Molecular recognition of an Spx/MgsR family protein by a nanobody

A glycine on the exposed face of a helix marked the site, leaving a gap among larger side chains where a partner could approach the backbone. The target was an Spx/MgsR family RNA polymerase-binding regulatory protein from Alphaproteobacteria, and the binder was a nanobody. All structures and binding effects described here came from computational prediction, not from experiment.

Target sequence: MLKMFGLKKCSTCQKAMGYLDEKRKAYHFSDVKEDELSKDQVAKWSKALGGWEKMINRAGYTWRGLPKAETENLTEAKAVTLALKNPSLIRRPLIEHKDGSVTVGFSEKVRGFIG

Starting nanobody: QVQLVESGGGLVQAGGSLRLSCVVSGSISNVLAMGWYRQAPGKQRELVAAIYVDGFTRYVDSVKGRFTISKDNAKKTVYLQMNSLKPEDTADYFCNLLFLSKGMERVWGQGTQVTVSS

Folding the sequences together gives this model.
Amino acid sequence: MLKMFGLKKCSTCQKAMGYLDEKRKAYHFSDVKEDELSKDQVAKWSKALGGWEKMINRAGYTWRGLPKAETENLTEAKAVTLALKNPSLIRRPLIEHKDGSVTVGFSEKVRGFIG
Amino acid sequence: QVQLVESGGGLVQAGGSLRLSCVVSGSISNVLAMGWYRQAPGKQRELVAAIYVDGFTRYVDSVKGRFTISKDNAKKTVYLQMNSLKPEDTADYFCNLLFLSKGMERVWGQGTQVTVSS
């Protein structure tokens, strides 16, 4: 079963759910602000994506509002901790596919991967 | 405990219109989407239209321009306005609520039959 993580009011998440609903693909949606994320889960996502830079959105207001001390010189461990404190930093939707792979966003490439 | 009650189905001539209503009873919080699905004999249940929490709508291609989904949060009701009905629209129509509790859950109504005669 496909697992989707995001925010219920995120437009890209809603479009992704609409696509999956139309295609009759089974999925589970979790709102990352309402459900607790574990450190192990977020670390697994970062590793599967190829590093924290692929997982964390640095273009939005949440990132811009953080102290420089918290965002400077990120390691994988520091980035995972930061994402746990600020789940809206995780790029949305984050999708765990049936084969264990992880993607972010809902581009044409992601849609093609789903089918 | 959430329950869905559909109404507005019936027999209609091709080219006619129907308005389906689905009333949600019980407490609804954390709704992700409300929608209409349909199932014709011998076919799989398919999405017809859905409306998501911030108003994004999705329609199956075969009903675009003919059907309109809307909601009234005060009345806890989702509507499907069906215009220019065709015989291929004949099906059982089911209301569906998608919401978060301790995870994602779906609730289905019992369905309302729409029959479009030629």
């Amino acid at each position: 079963m496909l697992k989707m993580f995001g925010l219920k009011k995120c437009s890209t998440c809603q479009k992704a759910m609409g696509y999956l609903d139309e295609k009759r693909k089974a999925y589970h949606f979790s709102d990352v602000k309402e459900d607790e994320l574990s450190k192990d889960q977020v670390a697994k996502w970062s590793k599967a994506l190829g590093g924290w830079e692929k997982m964390i959105n640095r273009a939005g207001y949440t990132w811009r509002g953080l102290p420089k001390a918290e965002t400077e010189n990120l390691t994988e461990a520091k980035a995972v901790t930061l994402a746990l404190k600020n789940p809206s930093l995780i790029r949305r939707p984050l999708i765990e596919h049936k084969d264990g792979s992880v993607t972010v966003g809902f581009s044409e490439k992601v849609r093609g991967f789903i089918g | 405990q959430v329950q869905l009650v559909e109404s507005g189905g019936g027999l209609v001539q091709a080219g006619g219109s129907l308005r389906l209503s689905c009333v949600v009873s019980g407490s609804i919080s954390n709704v992700l989407a409300m929608g209409w699905y349909r199932q014709a004999p011998g076919k799989q249940r398919e999405l017809v239209a859905a409306i998501y929490v911030d108003g994004f709508t999705r329609y199956v291609d075969s009903v675009k321009g003919r059907f309109t989904i809307s909601k009234d949060n005060a009345k806890k009701t989702v509507y499907l306005q069906m215009n220019s009905l065709k015989p291929e629209d004949t099906a059982d129509y089911f209301c569906n609520l998608l919401f978060l509790s301790k995870g994602m859950e779906r609730v289905w109504g019992q369905g309302t039959q729409v029959t479009v005669s030629s």

Residues are numbered sequentially along each chain, without an antibody numbering scheme. The glycine, the target's Gly18, shared its helix with Gln14, Lys15, Met17, Tyr19, Asp21 and Glu22. Nearby lay a target loop carrying Lys8 and Lys9 and a strand carrying Tyr27, His28 and Phe29. Each trial was compared with the parent sequence, the best design up to that point.

1. D54T/R58Q changed two residues in the binder's CDR2. Asp54 had packed against the target's Lys9, while Arg58 had lain on Gly18 and Tyr19, hydrogen-bonded to the Gly18 backbone and formed a salt bridge with Glu22. Predicted binding with D54T/R58Q held about level, and the parent stayed. Thr54 added a hydrogen bond to the target's Gln14, and Gln58 made one to Glu22. The salt bridge therefore seemed dispensable, although one change may have offset the other.

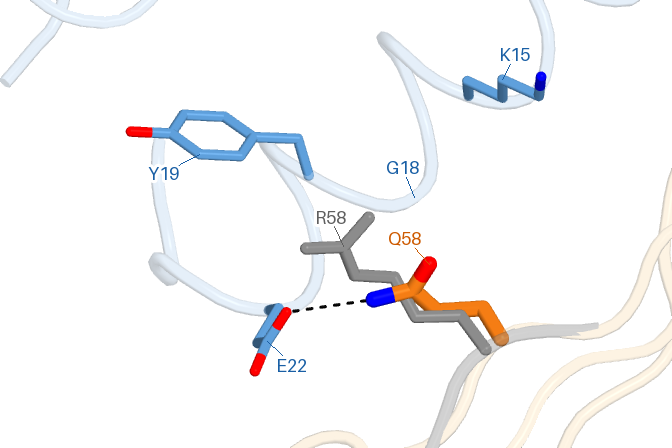
R58Q beside the target's Lys15, Gly18, Tyr19 and Glu22, with the old side chain gray, the new one orange and target residues blue. In every panel, a dashed line is a polar contact in that particular model; some don't hold up in repeat predictions, and the text doesn't count them.

2. In F56W/G103E, the binder's Phe56 (CDR2) had rested on the target's Gln14 and Lys15, and Gly103 (CDR3) had only grazed His28. Under these changes, predicted affinity went down sharply. No reliable binding arrangement emerged, so the bulkier ring and the new charge could not be judged separately.

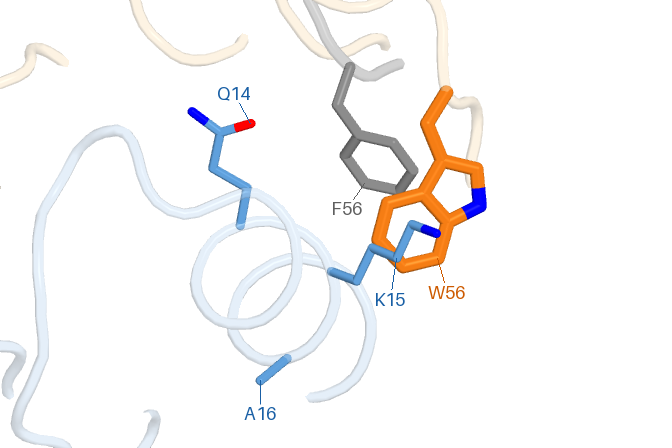
F56W with the target's Gln14, Lys15 and Ala16.

3. Y52H replaced a CDR2 tyrosine that packed on the target's Gln14, Met17 and Gly18 and hydrogen-bonded to Asp21 and the Gly18 backbone. With Y52H, the binder was predicted to grip far worse, and its placement became uncertain. Histidine is shorter and probably could not reproduce tyrosine's combination of packing and polar reach.

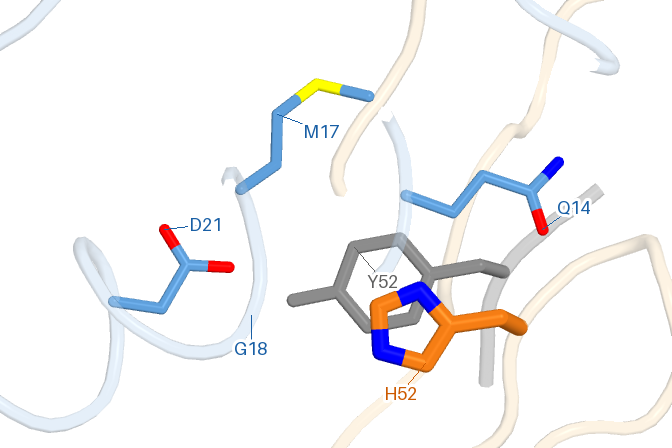
Y52H with the target's Gln14, Met17, Gly18 and Asp21.

4. N30E altered the binder's CDR1, where Asn30 had hydrogen-bonded to the target's Lys8 and Glu34. With the parent as the baseline, N30E greatly lowered predicted affinity, leaving no dependable model of the complex. A small neutral amide can serve neighbors of opposite charge, whereas a longer carboxylate may have been repelled by Glu34.

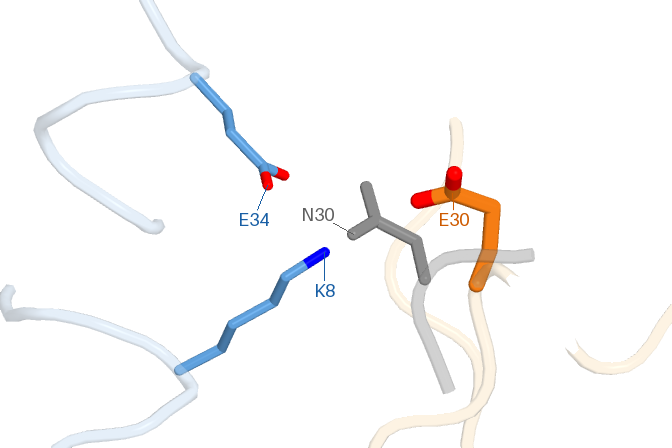
N30E with the target's Lys8 and Glu34.

5. N30K/F56S exchanged the binder's Asn30, partner of the target's Lys8 and Glu34, and the Phe56 ring that covered Gln14 and Lys15. For this binder, the pair was predicted to hinder binding severely. No convincing complex formed. A lysine near the target's Lys8 may have been unwelcome, but the serine's share was unknown.

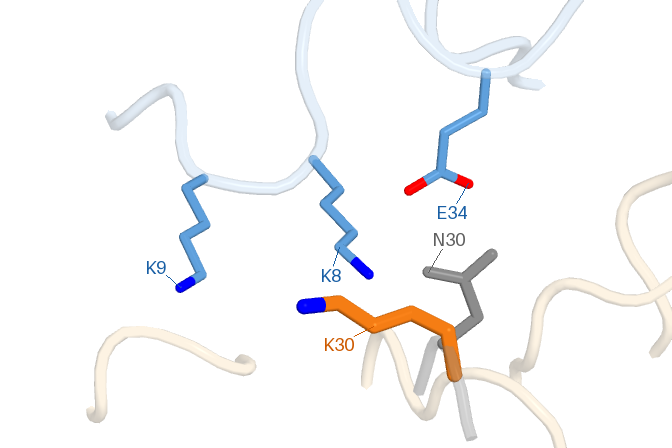
N30K, laid onto the parent's pose, with the target's Lys8, Lys9 and Glu34.

6. F56I substituted a branched aliphatic group for the binder's ring on the target's Gln14 and Lys15. The computed verdict on F56I was unfavorable. Ile56 packed on the target's Ser11 and Gln14 but no longer on Lys15, suggesting that its shape suited this surface less well than a flat ring.

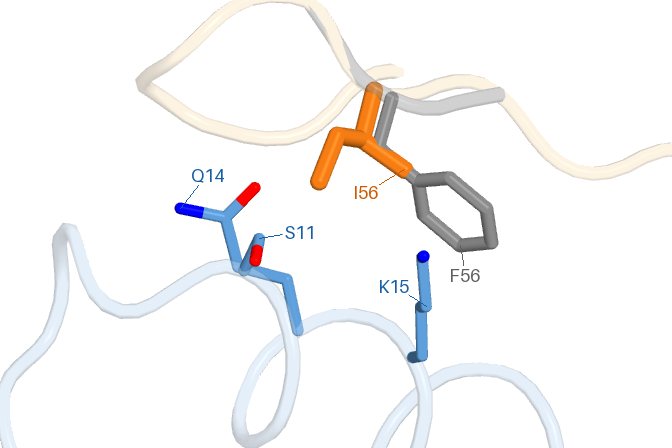
F56I with the target's Ser11, Gln14 and Lys15.

7. D54H/M104I involved the binder's Asp54, against the target's Lys9, and Met104 in CDR3, which lay along Tyr27, His28 and Phe29 with a backbone hydrogen bond to His28. Predicted binding with this pair worsened greatly, and the binder found no credible position. Losing either the acid near a lysine or methionine's flexible fit along the strand could have been responsible.

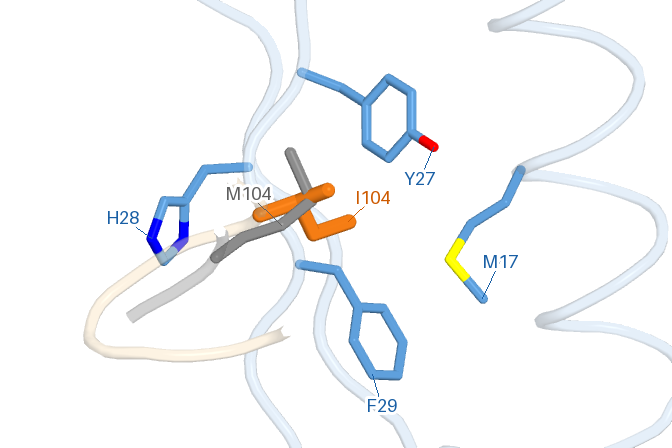
M104I, laid onto the parent's pose, with the target's Met17, Tyr27, His28 and Phe29.

8. L32H/L100Y introduced two rings into the binder. Leu32 (CDR1) had packed on the target's Lys8 and Phe29, and Leu100 (CDR3) had brushed Phe29, Asp31 and Glu34. Under L32H/L100Y, modelled affinity fell steeply, with no trustworthy arrangement of the chains. More polar, rigid groups may have fitted poorly around Phe29, though neither change was tested alone.

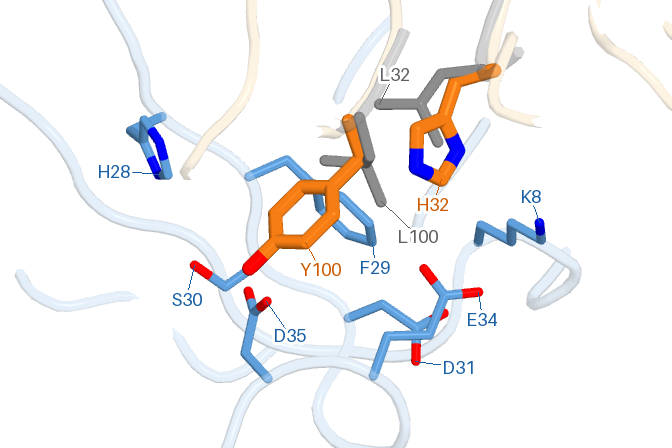
L32H/L100Y, laid onto the parent's pose, with target residues including Lys8, Phe29, Asp31 and Glu34.

9. Y52R placed a long cation where the binder's tyrosine had met the target's Gln14, Met17, Gly18 and Asp21. With Y52R, the binder's predicted grip was far weaker and its orientation unresolved. Any attraction to Asp21 apparently failed to compensate. As with histidine, the likely deficit was the close fit of the phenol against the helix.

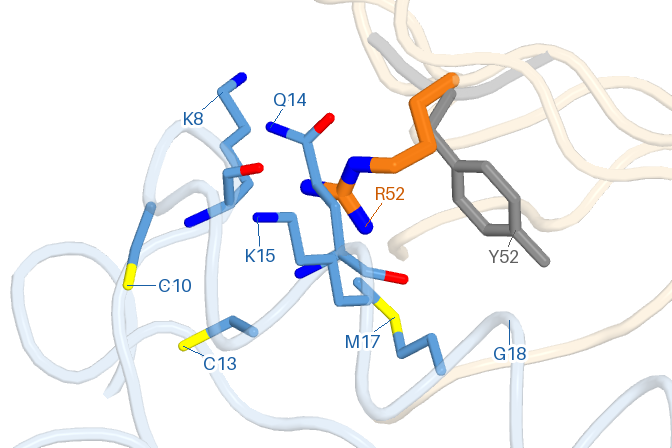
Y52R, laid onto the parent's pose, with target residues including Lys8, Gln14, Met17 and Gly18.

10. F56Y added a hydroxyl to the binder's ring on the target's Gln14 and Lys15. Relative to the parent, F56Y raised predicted affinity and was carried forward. Tyr56 kept the same packing partners, while the binder's Tyr52 lost its bond to the target's Gly18 backbone and Leu47 lost touch with Asp21. These contacts did not explain the gain.

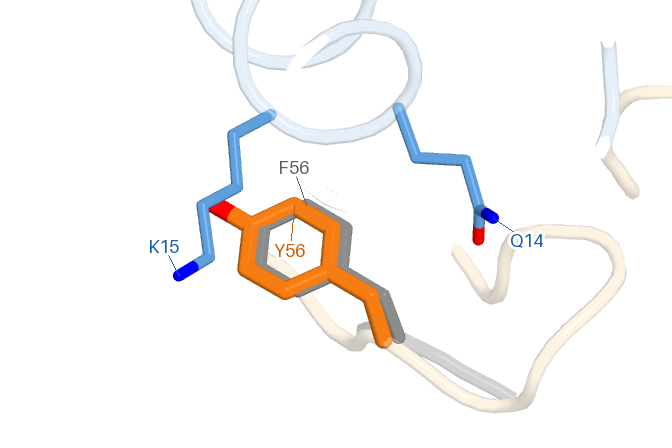
F56Y with the target's Gln14 and Lys15.

11. Y56L exchanged the binder's new tyrosine, packed on the target's Gln14 and Lys15, for leucine. For this binder, Y56L was expected to hinder binding badly, and no well-defined complex resulted. Together with the isoleucine result, this suggested that branched aliphatic groups sat poorly against these polar residues.

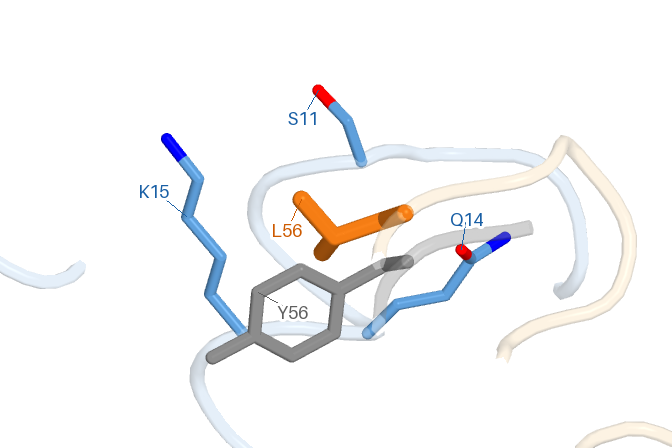
Y56L with the target's Ser11, Gln14 and Lys15.

12. N30I/Y52F removed two polar groups from the binder. In this parent, Asn30 hydrogen-bonded to the target's Lys8, and Tyr52 packed on Gln14, Met17 and Gly18 while bonding to Asp21. The predicted verdict was strongly unfavorable, without a reliable binding mode. Neither new side chain could hydrogen-bond, a plausible cause that could not be assigned to one position.

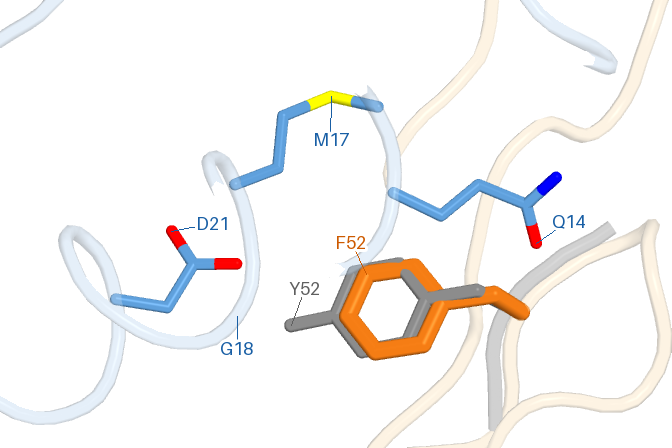
Y52F, laid onto the parent's pose, with the target's Gln14, Met17, Gly18 and Asp21.

13. L32R put a charge in place of the binder's leucine on the target's Lys8 and Phe29. Computed binding with L32R worsened markedly, and the docking was left in doubt. The position probably preferred a compact nonpolar group, consistent with the earlier histidine variant, and arginine would also have brought like charge toward Lys8.

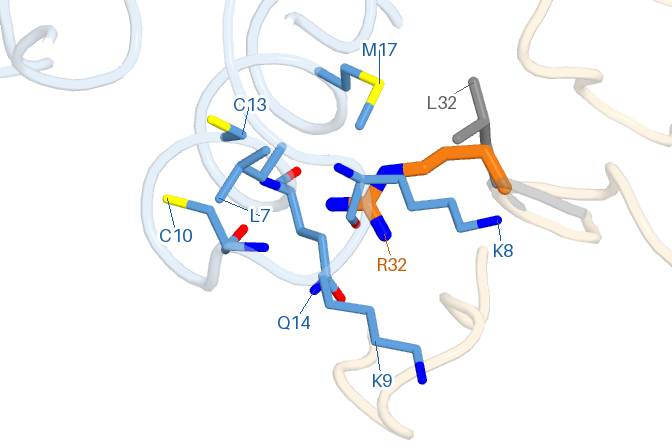
L32R, laid onto the parent's pose, with target residues including Lys8, Lys9, Gln14 and Met17.

14. N30Y enlarged the binder residue that hydrogen-bonded to the target's Lys8. Under N30Y, predicted affinity dropped heavily, and no secure placement was found. Acidic, basic, aliphatic and aromatic replacements had now all appeared in poorer designs, suggesting that asparagine's compact polar shape mattered, perhaps to the conformation of CDR1 itself.

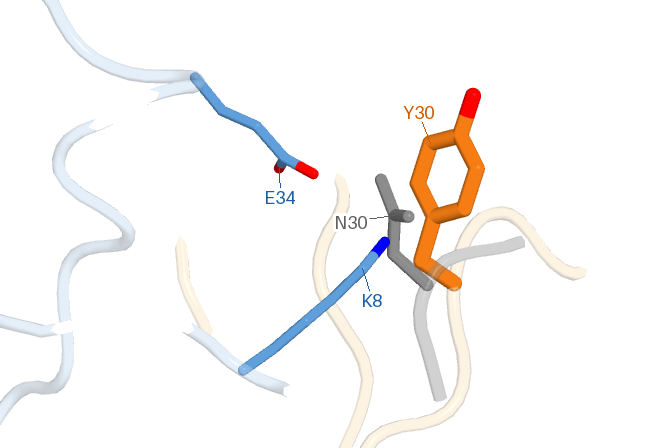
N30Y with the target's Lys8 and Glu34, the variant laid onto the parent's pose.

15. R58Y replaced the binder's arginine, which packed on the target's Gly18, Tyr19 and Glu22, bonded to the Gly18 backbone and paired with the Glu22 charge. With R58Y, the binder was predicted to grip better, and this became the parent sequence. Tyr58 lay on Gly18 and Tyr19 and hydrogen-bonded to Glu22. The binder's Tyr52 traded its bond to the target's Asp21 for one to the Gly18 backbone, and Leu32 shifted from Phe29 to Met17. A flat ring probably suited the opening over the glycine, while a neutral donor satisfied Glu22, as glutamine had.

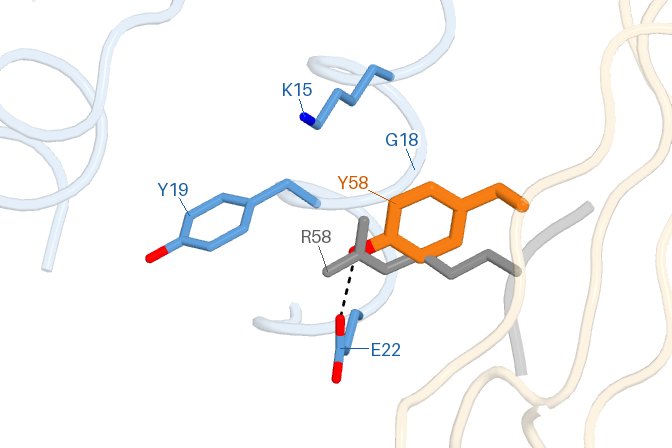
R58Y with the target's Lys15, Gly18, Tyr19 and Glu22.

16. Y56G/K102R altered the binder's Tyr56, by then packed on the target's Ser11, Gln14 and Lys15, and Lys102 (CDR3), whose backbone hydrogen-bonded to His28. Against the parent, the pair raised predicted affinity and was kept. Gly56 only skimmed Gln14, and Arg102 made no persistent target contact, but the binder's Leu32 regained the target's Phe29 and Val53 reached Lys8. Loop readjustment was a possible cause, though neither change could be credited alone. A ring at position 56 was evidently not essential here.

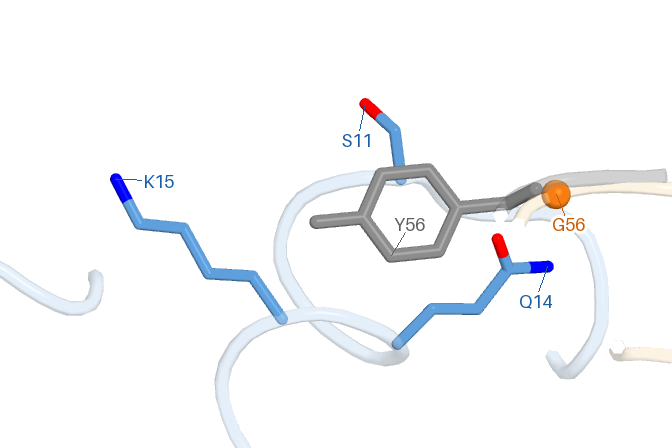
Y56G with the target's Ser11, Gln14 and Lys15.

The best design carried F56G/R58Y/K102R relative to the start. It was predicted to bind far better than the starting nanobody, with a confidently modelled interface.

Final nanobody: QVQLVESGGGLVQAGGSLRLSCVVSGSISNVLAMGWYRQAPGKQRELVAAIYVDGGTYYVDSVKGRFTISKDNAKKTVYLQMNSLKPEDTADYFCNLLFLSRGMERVWGQGTQVTVSS

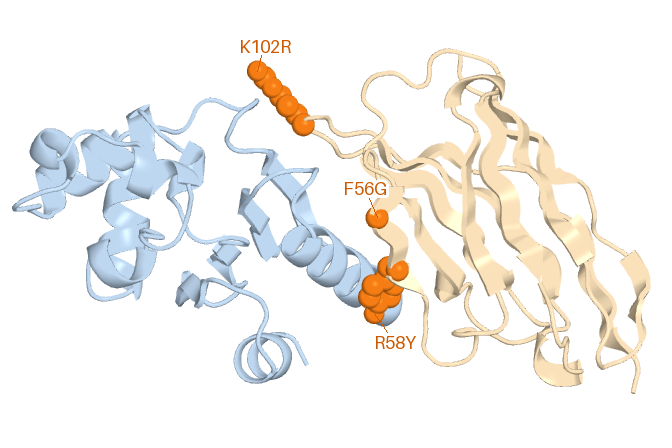
The whole final complex, with the target pale blue, the binder pale orange and side chains that differ from the start as orange spheres.

The predictions favored two binder tyrosines against the target's helix: Tyr52 packed on Gln14 and Met17 and hydrogen-bonded to the backbone, and Tyr58 covered Gly18 and Tyr19 and bonded to Glu22. They also favored a compact nonpolar Leu32 among the target's Lys8, Met17 and Phe29, and retention of Asn30, although it made no steady contact in the final model. The binder's Met104 along the target's strand, Asp54 beside Lys9 and Gln14, Leu47 on the helix and Arg106 paired with Asp21 also supported the modelled interface, but none was varied alone.

The predictions argued against histidine or arginine at binder position 52, charge or bulk at 30, and arginine at 32. At position 56, they disfavored leucine and isoleucine but accepted tyrosine or, alongside R58Y and K102R, glycine.